Q: A methionine stands amid a hydrophobic patch on one helix of the target, a lipoprotein from Flavobacteriaceae. The design facing it is a 73-residue minibinder with two helices.

The target sequence is: MKTLGIVLVTFALVSCTGEVKEKLRKVKQNVSNVTTIADRAQEANADFEKLKDAKPLTNEQLKEWLPASLNGWERTSFGVGKTGYMNVASIEGGFTNEIVIKSDTGESETVRQKFSVSLVDGAGPSGSIMVAGLGMAAKMDMEEENENKHTMAITVNGIRAQQTFHKKRNETALQFVYGKRLGVIANGVKMNPEETWAMIEKLDLKKLTDTAE

The starting binder is: QTLLEKIEEDRKLVTDFTAYMRERNDFFRRNADDDDDDDDADDDDDDIRRFARLFFLFLLSIVVQEYIKALAQ

Here is the predicted structure of the unmutated complex.
């Protein structure tokens, strides 16, 4: 009786201690993550408060800004107004190029590249929160890598972005905020990060922010 | 407006933005002549879900901060 009771109490204490340690570790990790997010939210609060009442770009202003070609690449797709159901202004465009590569044996291969951009205006109640969220994500100093991809926070020409490179398919994804107003999600199929950023530089994002002023 | 109503509005915004990001992945892949396999699509969806989780925590922290400010008045 007493020996069995001691064993049960010892087992319960060990089990309880293990569970308490695991719960405490999870609480500490969750508190750290929430504190970091809360600090980033506080920093972003002033910026999105200015945008909340700003006048959104119109579909016509967005269409006028989006070029028909980019760096000699033809625009092959375009869309505007897809986020109207959220009262958020947006535009998207796709630009394509073909490269013919010859092997040492003289065989040719056609590689089709595509640069795509999806742009969200941060004006208005919903747009301002979406853009603040993209800005917060880009400011979190993270890096993840495996055999298939490399995701990192990076700064290029004063732009803080989340960059993902898909190593096996040679594809780049970029996500950032421009001018504290424009949420930008861009993608380069058959393009490395350097090539994708070069296309971002050809986009006249400053012209668009100047139009919004 | 109640705290629960604000949180529910934020959940809807996260859902709508997540759907927007998924639609952008379809837009990005059109006319690329790439072999889409399930591993690539699942990996992209995991990235979107991770963003959505962080975005919801971000919105929740804003709501909590505003509520604490209101109680202090």
């Amino acid at each position: 009786m007493k020996t069995l009771g001691i064993v049960l109490v010892t087992f319960a204490l060990v089990s309880c201690t293990g569970e308490v340690k695991e719960k405490l570790r999870k609480v500490k990790q969750n508190v750290s993550n929430v504190t970091t997010i809360a600090d980033r939210a506080q920093e972003a609060n002033a910026d999105f408060e200015k945008l909340k009442d700003a006048k959104p770009l119109t579909n016509e202003q967005l269409k006028e800004w989006l070029p028909a070609s980019l760096n000699g690449w033809e625009r092959t797709s375009f869309g505007v107004g897809k986020t109207g159901y959220m009262n958020v202004a947006s535009i998207e465009g796709g630009f394509t190029n073909e490269i013919v590569i010859k092997s040492d044996t003289g065989e040719s291969e056609t590689v089709r590249q595509k640069f795509s951009v999806s742009l969200v205006d941060g004006a208005g109640p919903s747009g301002s929160i979406m853009v603040a969220g993209l800005g917060m994500a880009a400011k979190m100093d993270m890096e993840e890598e495996n055999e298939n991809k490399h995701t990192m926070a990076i700064t290029v020409n004063g732009i803080r972005a989340q960059q993902t490179f898909h190593k096996k398919r040679n594809e780049t994804a970029l996500q950032f905020v421009y001018g504290k107003r424009l949420g930008v999600i861009a993608n380069g199929v058959k393009m490395n990060p350097e090539e994708t950023w070069a296309m971002i530089e050809k986009l006249d994002l400053k012209k668009l922010t100047d139009t919004a002023e | 407006q109640t705290l629960l109503e604000k949180i529910e509005e934020d959940r809807k915004l996260v859902t709508d933005f997540t759907a927007y990001m998924r639609e952008r992945n379809d837009f990005f892949r059109r006319n690329a002549d790439d072999d889409d396999d399930d591993d690539d699509a699942d990996d992209d969806d995991d990235d979107i879900r991770r963003f959505a989780r962080l975005f919801f925590l971000f919105l929740l922290s804003i709501v909590v901060q505003e509520y604490i400010k209101a109680l202090a008045q």

What kind of evidence is there on editing this binder?

A: Every structure and outcome here is a computed prediction, with no experimental check. Each step is compared with the parent, the best design so far.

Q: What happens with phenylalanine 17 to lysine and phenylalanine 55 to isoleucine?

A: Computed binding goes down, and the parent stays. Binder Phe17, on the first helix, rests on target Met130 and Leu134, while binder Phe55, on the second, covers target Ile129 and Gly133. The variant cannot be placed reliably, but a charged lysine probably suits this greasy patch poorly.

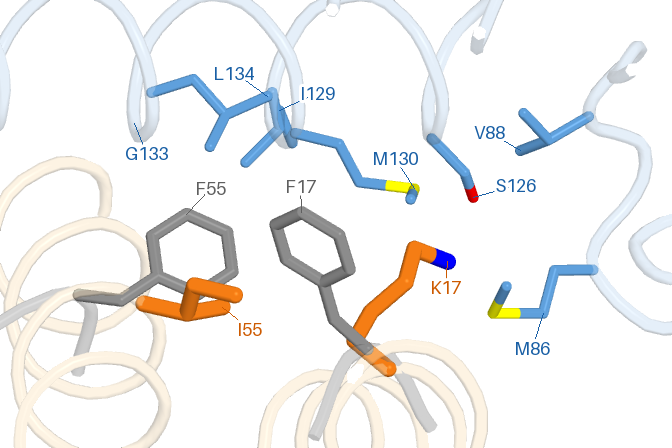
Phenylalanine 17 to lysine and phenylalanine 55 to isoleucine, with old side chains gray, new ones orange, and target residues including Ile129 and Met130 blue. These views use one predicted model apiece and draw its polar contacts as dashes; the text counts only contacts that most of the models share.

Q: And leucine 13 to glutamine, phenylalanine 28 to histidine, phenylalanine 51 to threonine and leucine 57 to threonine?

A: This set is predicted to strengthen binding greatly and becomes the parent. Binder His28 keeps the old ring's contacts with target strand residues Ser116, Ile185 and Asn187, adding hydrogen bonds to Ser116, Ser118 and the Ile185 backbone. Binder Gln13 still meets target Ile129, while both threonines give up most of the earlier packing. Histidine's polar ring plausibly helps, but the pose shifts and no edit is isolated.

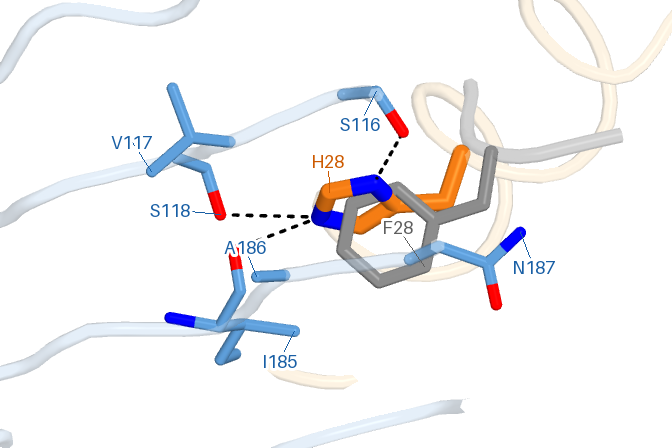
Phenylalanine 28 to histidine, beside target Ser116, Ser118 and Ile185.

Q: What about phenylalanine 27 to serine, arginine 53 to glutamate and lysine 69 to arginine?

A: The variant badly underperforms in silico and is dropped. It has no dependable pose. Of these binder residues, only Phe27 has steady contacts in the parent, lying across target Glu92, Gly93 and Ser116, so losing that ring is the likeliest cause.

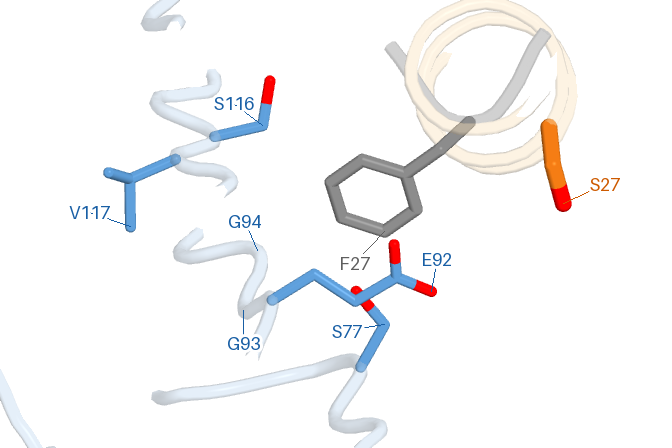
Phenylalanine 27 to serine, near target Glu92, Gly93 and Ser116.

Q: How do tyrosine 20 to phenylalanine, arginine 29 to valine, aspartate 43 to glutamate and alanine 72 to glutamine fare?

A: They are expected to reduce affinity and are not kept. Binder Phe20 still reaches target Val120 and Met130. However, the binder loses Arg29's salt bridge to target Glu171 and His28's hydrogen bond to target Ser118, and either may matter.

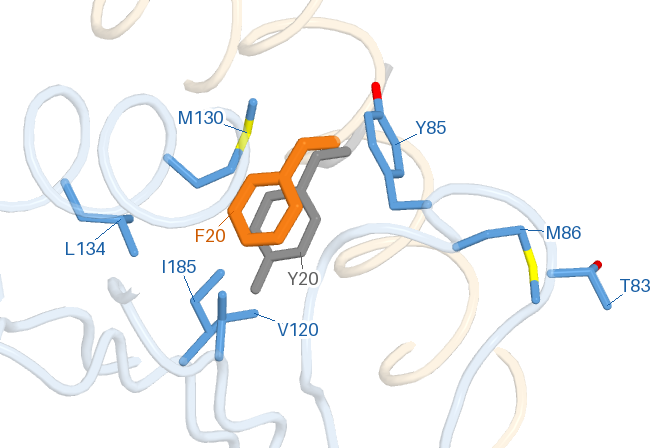
Tyrosine 20 to phenylalanine, with target Tyr85, Val120 and Met130.

Q: And serine 61 to isoleucine with isoleucine 68 to arginine?

A: Computed binding goes up, and both carry forward. Binder Ser61 only grazes target Ile37 and Ala41, whereas isoleucine settles against Ala38 on that same helix. The hydrophobic match may explain the gain, since binder position 68 has no stable contact either way.

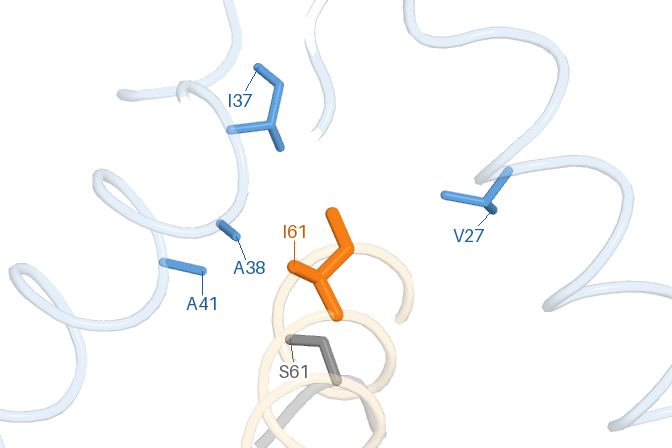
Serine 61 to isoleucine, beside target Ile37, Ala38 and Ala41.

Q: What comes of alanine 32 to tyrosine, leucine 60 to tyrosine and valine 64 to asparagine?

A: The step is predicted to be strongly deleterious, so the parent stays. Binder Ala32 sits just within reach of target Lys114 and Val189, and the other two positions lack steady contacts. Tyrosine might crowd that spot, but without a reliable pose the cause is unclear.

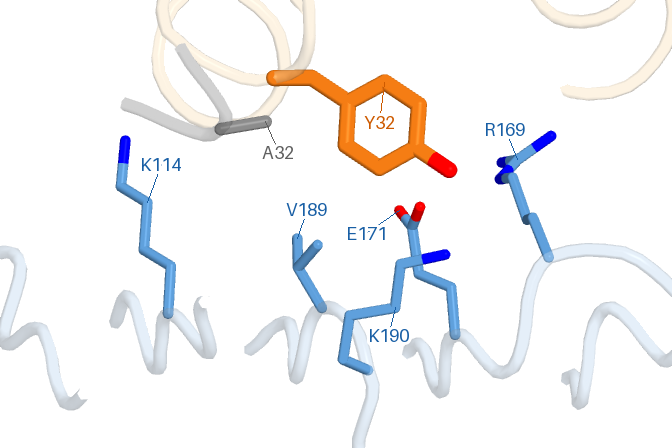
Alanine 32 to tyrosine, near target Lys114 and Val189.

Q: Suppose the edits are alanine 19 to valine, arginine 24 to lysine, threonine 57 to valine and glutamine 65 to proline?

A: Computed binding falls sharply, and none is kept. The contacts hardly explain it: although the pose moves, binder Lys24 preserves the salt bridge to target Glu92, and binder Val57 gains target Ile37. Proline may disrupt the binder's second helix.

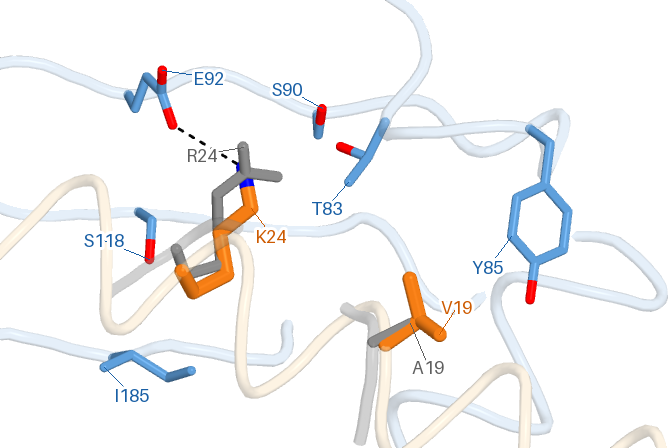
Arginine 24 to lysine and alanine 19 to valine, with target Tyr85 and Glu92.

Q: What about aspartate 33 to tyrosine and threonine 51 to glutamine?

A: The pair is predicted to be neutral and is left behind. In the binder's loop, Tyr33 trades a salt bridge with target Lys114 for hydrogen bonds to Arg169 and Glu171. Binder Gln51 hydrogen-bonds to target Gln175, but two salt bridges elsewhere vanish, perhaps cancelling the gains.

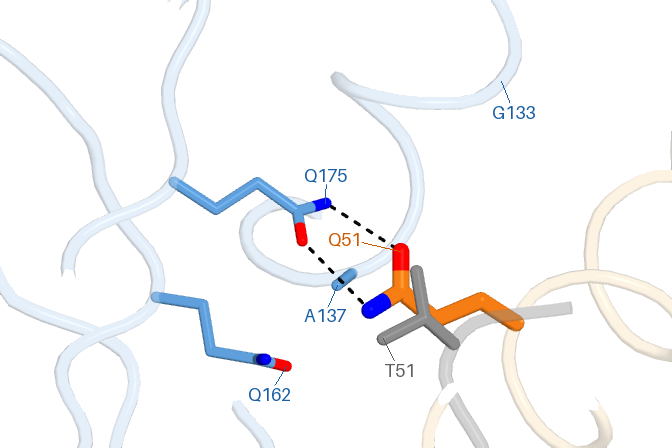
Threonine 51 to glutamine, beside target Ala137 and Gln175.

Q: And arginine 24 to phenylalanine with aspartate 43 to serine?

A: These are expected to enhance affinity, giving a new parent. Binder position 24 gives up its salt bridge to target Glu92 and now nestles against Ser118, Val120 and Met130 as well as Ile185. That largely nonpolar surface may prefer an uncharged partner. Binder Ser43 holds target Lys149 by a hydrogen bond instead of a salt bridge.

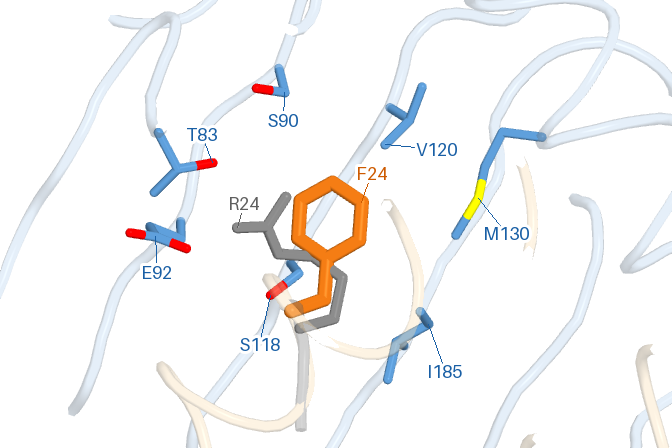
Arginine 24 to phenylalanine, among target Glu92, Val120, Met130 and Ile185.

Q: How about aspartate 34 to leucine, leucine 54 to isoleucine and phenylalanine 55 to leucine?

A: This variant outperforms the parent in silico and replaces it. Binder Ile54 adds target Met136 to its contacts with Ala137 and Met140. Binder Leu55 covers less than the ring, keeping target Ala132 and Gly133, and binder Leu34 forfeits a salt bridge to target Lys114. The pose shifts, so the gain may reflect a better overall fit.

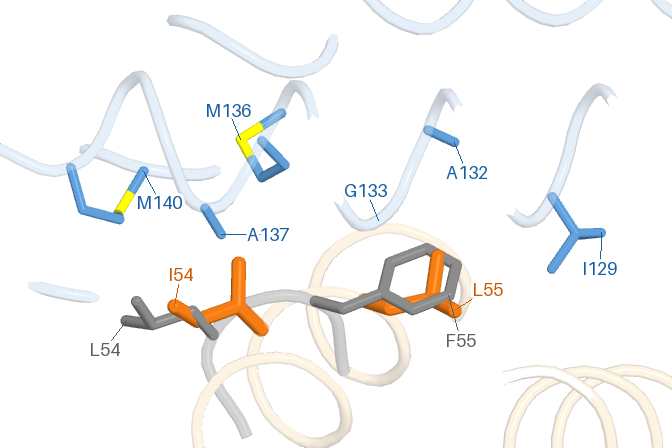
Phenylalanine 55 to leucine and leucine 54 to isoleucine, with target Ala132, Met136 and Met140.

Q: What follows from phenylalanine 27 to leucine, leucine 55 to alanine, phenylalanine 58 to histidine and tyrosine 67 to glycine?

A: They are predicted to weaken binding severely and are discarded. No trustworthy pose emerges. Three packing residues change together, including binder Phe58, which lies against target Ala44, Asn45, Phe48 and Met136. Reduced hydrophobic coverage is a plausible cause, and glycine may also loosen the helix.

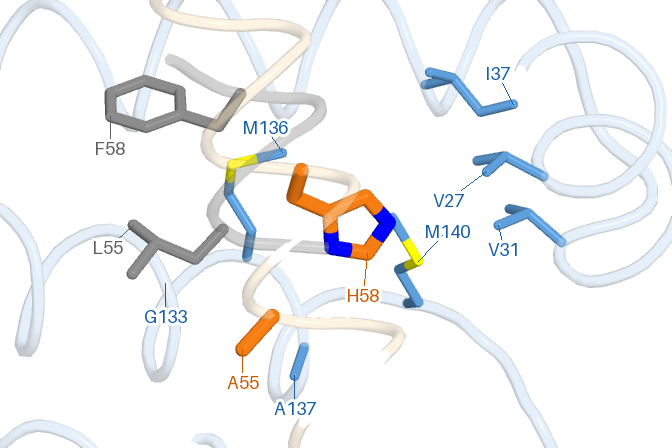
Phenylalanine 58 to histidine and leucine 55 to alanine, near target Gly133 and Met136.

Q: And phenylalanine 17 to valine with arginine 50 to histidine?

A: Computed binding goes far down, so the parent stands. Binder Val17 keeps target Ile129 and Met130 but no longer reaches Gly133. Binder His50 firms up a glancing contact with target Met142, yet binder Met21, Ser43 and Thr51 all lose contacts. Valine may be too short to replace the ring.

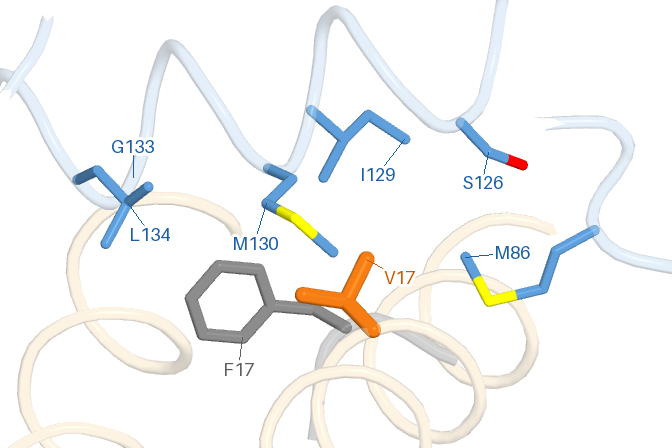
Phenylalanine 17 to valine, beside target Ile129, Met130 and Gly133.

Q: What about asparagine 31 to proline, aspartate 47 to asparagine and glutamine 65 to glutamate?

A: A large reduction in affinity is expected, and the set is dropped. Binder Asn31 hydrogen-bonds with target Lys114 and Ser116, while proline merely leans on Lys114. Binder Asn47 exchanges a salt bridge to target Lys149 for a hydrogen bond to Thr164, and binder Glu65 skims target Lys2 in a shifted pose.

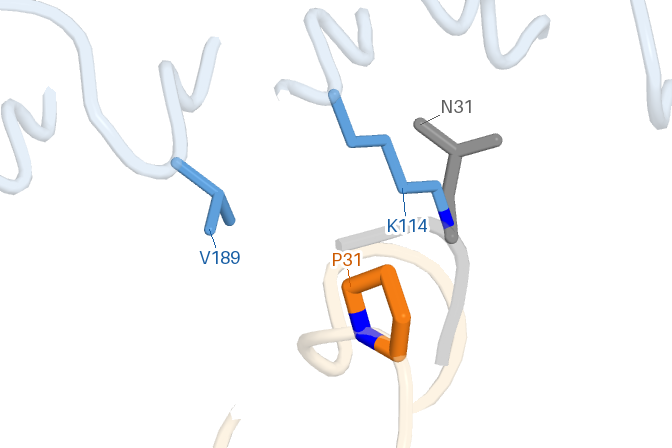
Asparagine 31 to proline, near target Lys114 and Val189.

Q: And just asparagine 31 to proline and aspartate 47 to asparagine?

A: This pair is also predicted to be strongly deleterious and is not kept, so the loss does not require binder Glu65. The same hydrogen bonds and salt bridge disappear. Proline, lacking a backbone NH, may distort the first helix, though the lost charge could matter too.

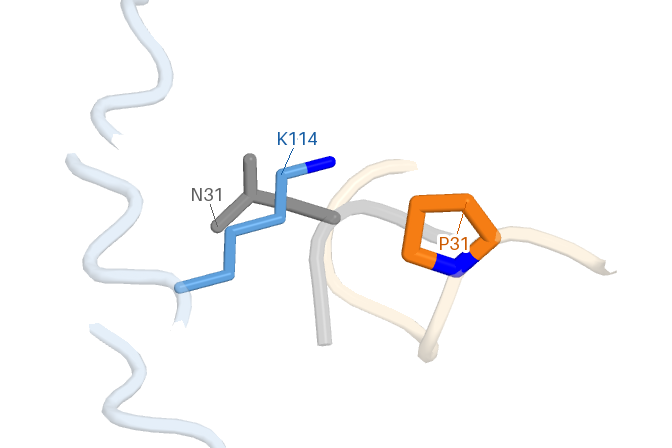
Asparagine 31 to proline, beside target Lys114.

Q: How do phenylalanine 17 to leucine, tyrosine 20 to tryptophan and isoleucine 62 to alanine do?

A: They underperform by a wide margin in silico, leaving the parent in place. Binder Leu17 retains only target Met130, and binder Ala62 loses target Asn45. Binder Trp20 abandons tyrosine's hydrogen bonds to the target backbone at Thr83 and Met86, moving toward Ser118 and Ile185. The pose shifts, and binder Met21 loses its packing.

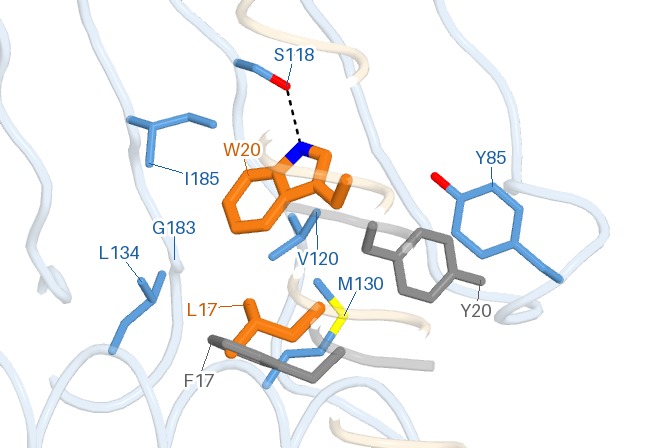
Tyrosine 20 to tryptophan and phenylalanine 17 to leucine, with target Ser118, Met130 and Ile185.

Q: What of tyrosine 20 to alanine, phenylalanine 24 to tyrosine, isoleucine 62 to glutamate and leucine 71 to methionine?

A: Binding is predicted to weaken greatly, and the edits are set aside. The variant has no credible placement. Alanine cannot span target Thr83, Met86, Val88 and Met130 as binder Tyr20 does, but the more polar side chains at binder positions 24 and 62 may share the blame.

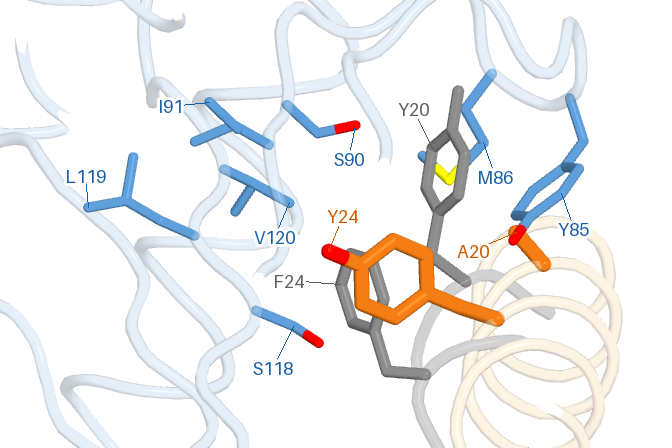
Phenylalanine 24 to tyrosine and tyrosine 20 to alanine, near target Met86, Ser118 and Val120.

Q: And phenylalanine 24 to glutamine, serine 43 to aspartate and glutamine 65 to glutamate?

A: Computed binding is about unchanged, so the parent stays. Binder Gln24 keeps target Ile185 and hydrogen-bonds to Ser118, perhaps offsetting lost packing. Binder Asp43 only brushes target Lys149, and binder Glu65 has no steady partner. A ring at position 24 thus appears optional.

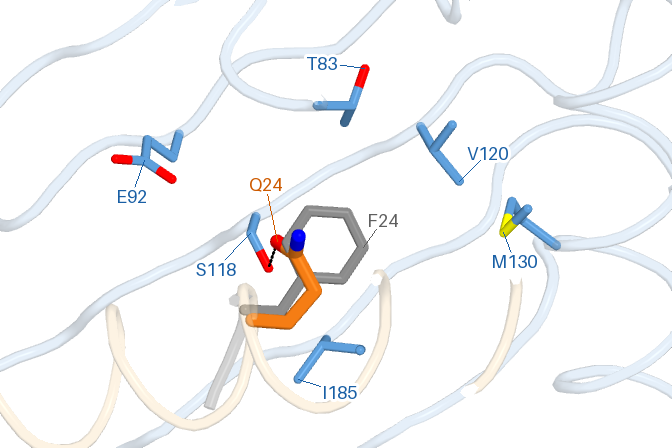
Phenylalanine 24 to glutamine, beside target Ser118 and Ile185.

Q: What about tyrosine 20 to tryptophan with phenylalanine 24 to glutamine?

A: The step is predicted to be neutral and is not adopted. Binder Trp20 covers target Val120, Met130, Leu134 and Ile185, much of the surface phenylalanine vacates, while binder Gln24 again bonds to target Ser118. The earlier loss with tryptophan therefore probably reflects its companion edits or crowding beside binder Phe24.

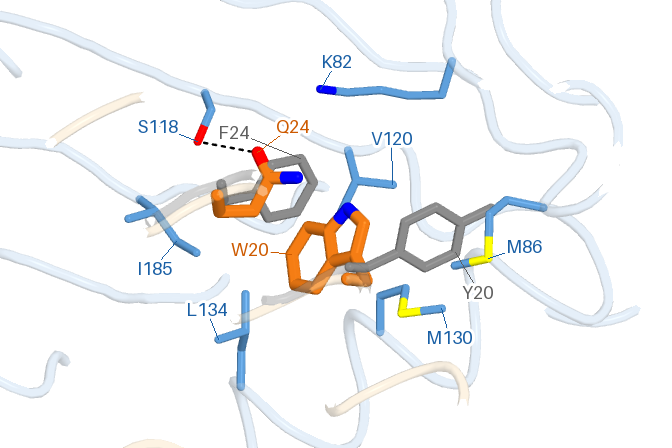
Tyrosine 20 to tryptophan and phenylalanine 24 to glutamine, with target Ser118, Val120 and Met130.

Q: Which design is best overall?

A: The current parent, which far outperforms the start in silico and has a confidently predicted interface. It carries Gln13, Phe24, His28, Leu34, Ser43, Thr51, Ile54, Leu55, Thr57, Ile61 and Arg68.

Its sequence is: QTLLEKIEEDRKQVTDFTAYMREFNDFHRRNADLDDDDDDADSDDDDIRRTARILFTFLLIIVVQEYRKALAQ

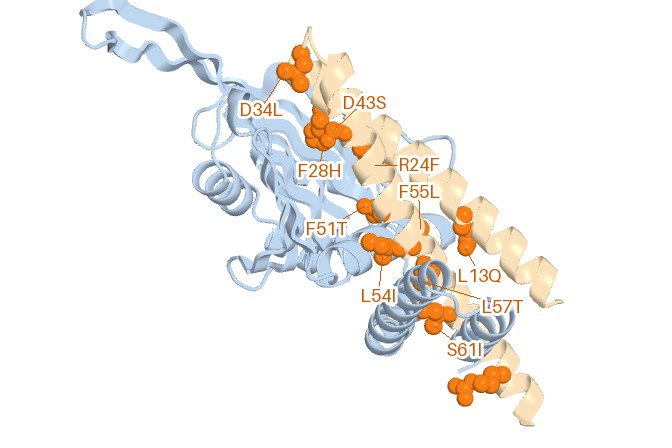
The final complex, with the target pale blue, the binder pale orange, and side chains that differ from the start as orange spheres.

Q: So what does this target want from a binder?

A: On the binder's first helix, the predictions favor aromatic rings at 17 and 20 around target Met130, and uncharged phenylalanine or glutamine at 24. Against the target's strands, they favor binder Phe27 for packing, with His28 and Asn31 for hydrogen bonds.

On the second helix, they favor hydrophobic side chains at 54, 55, 58, 61 and 62 against the target's helices, with binder Asp47 facing target Lys149. They disfavor prolines in the helices, charge or smaller side chains at 17, and loss of the rings at 20 and 27. Since the edits come in groups, each single-position preference remains an inference.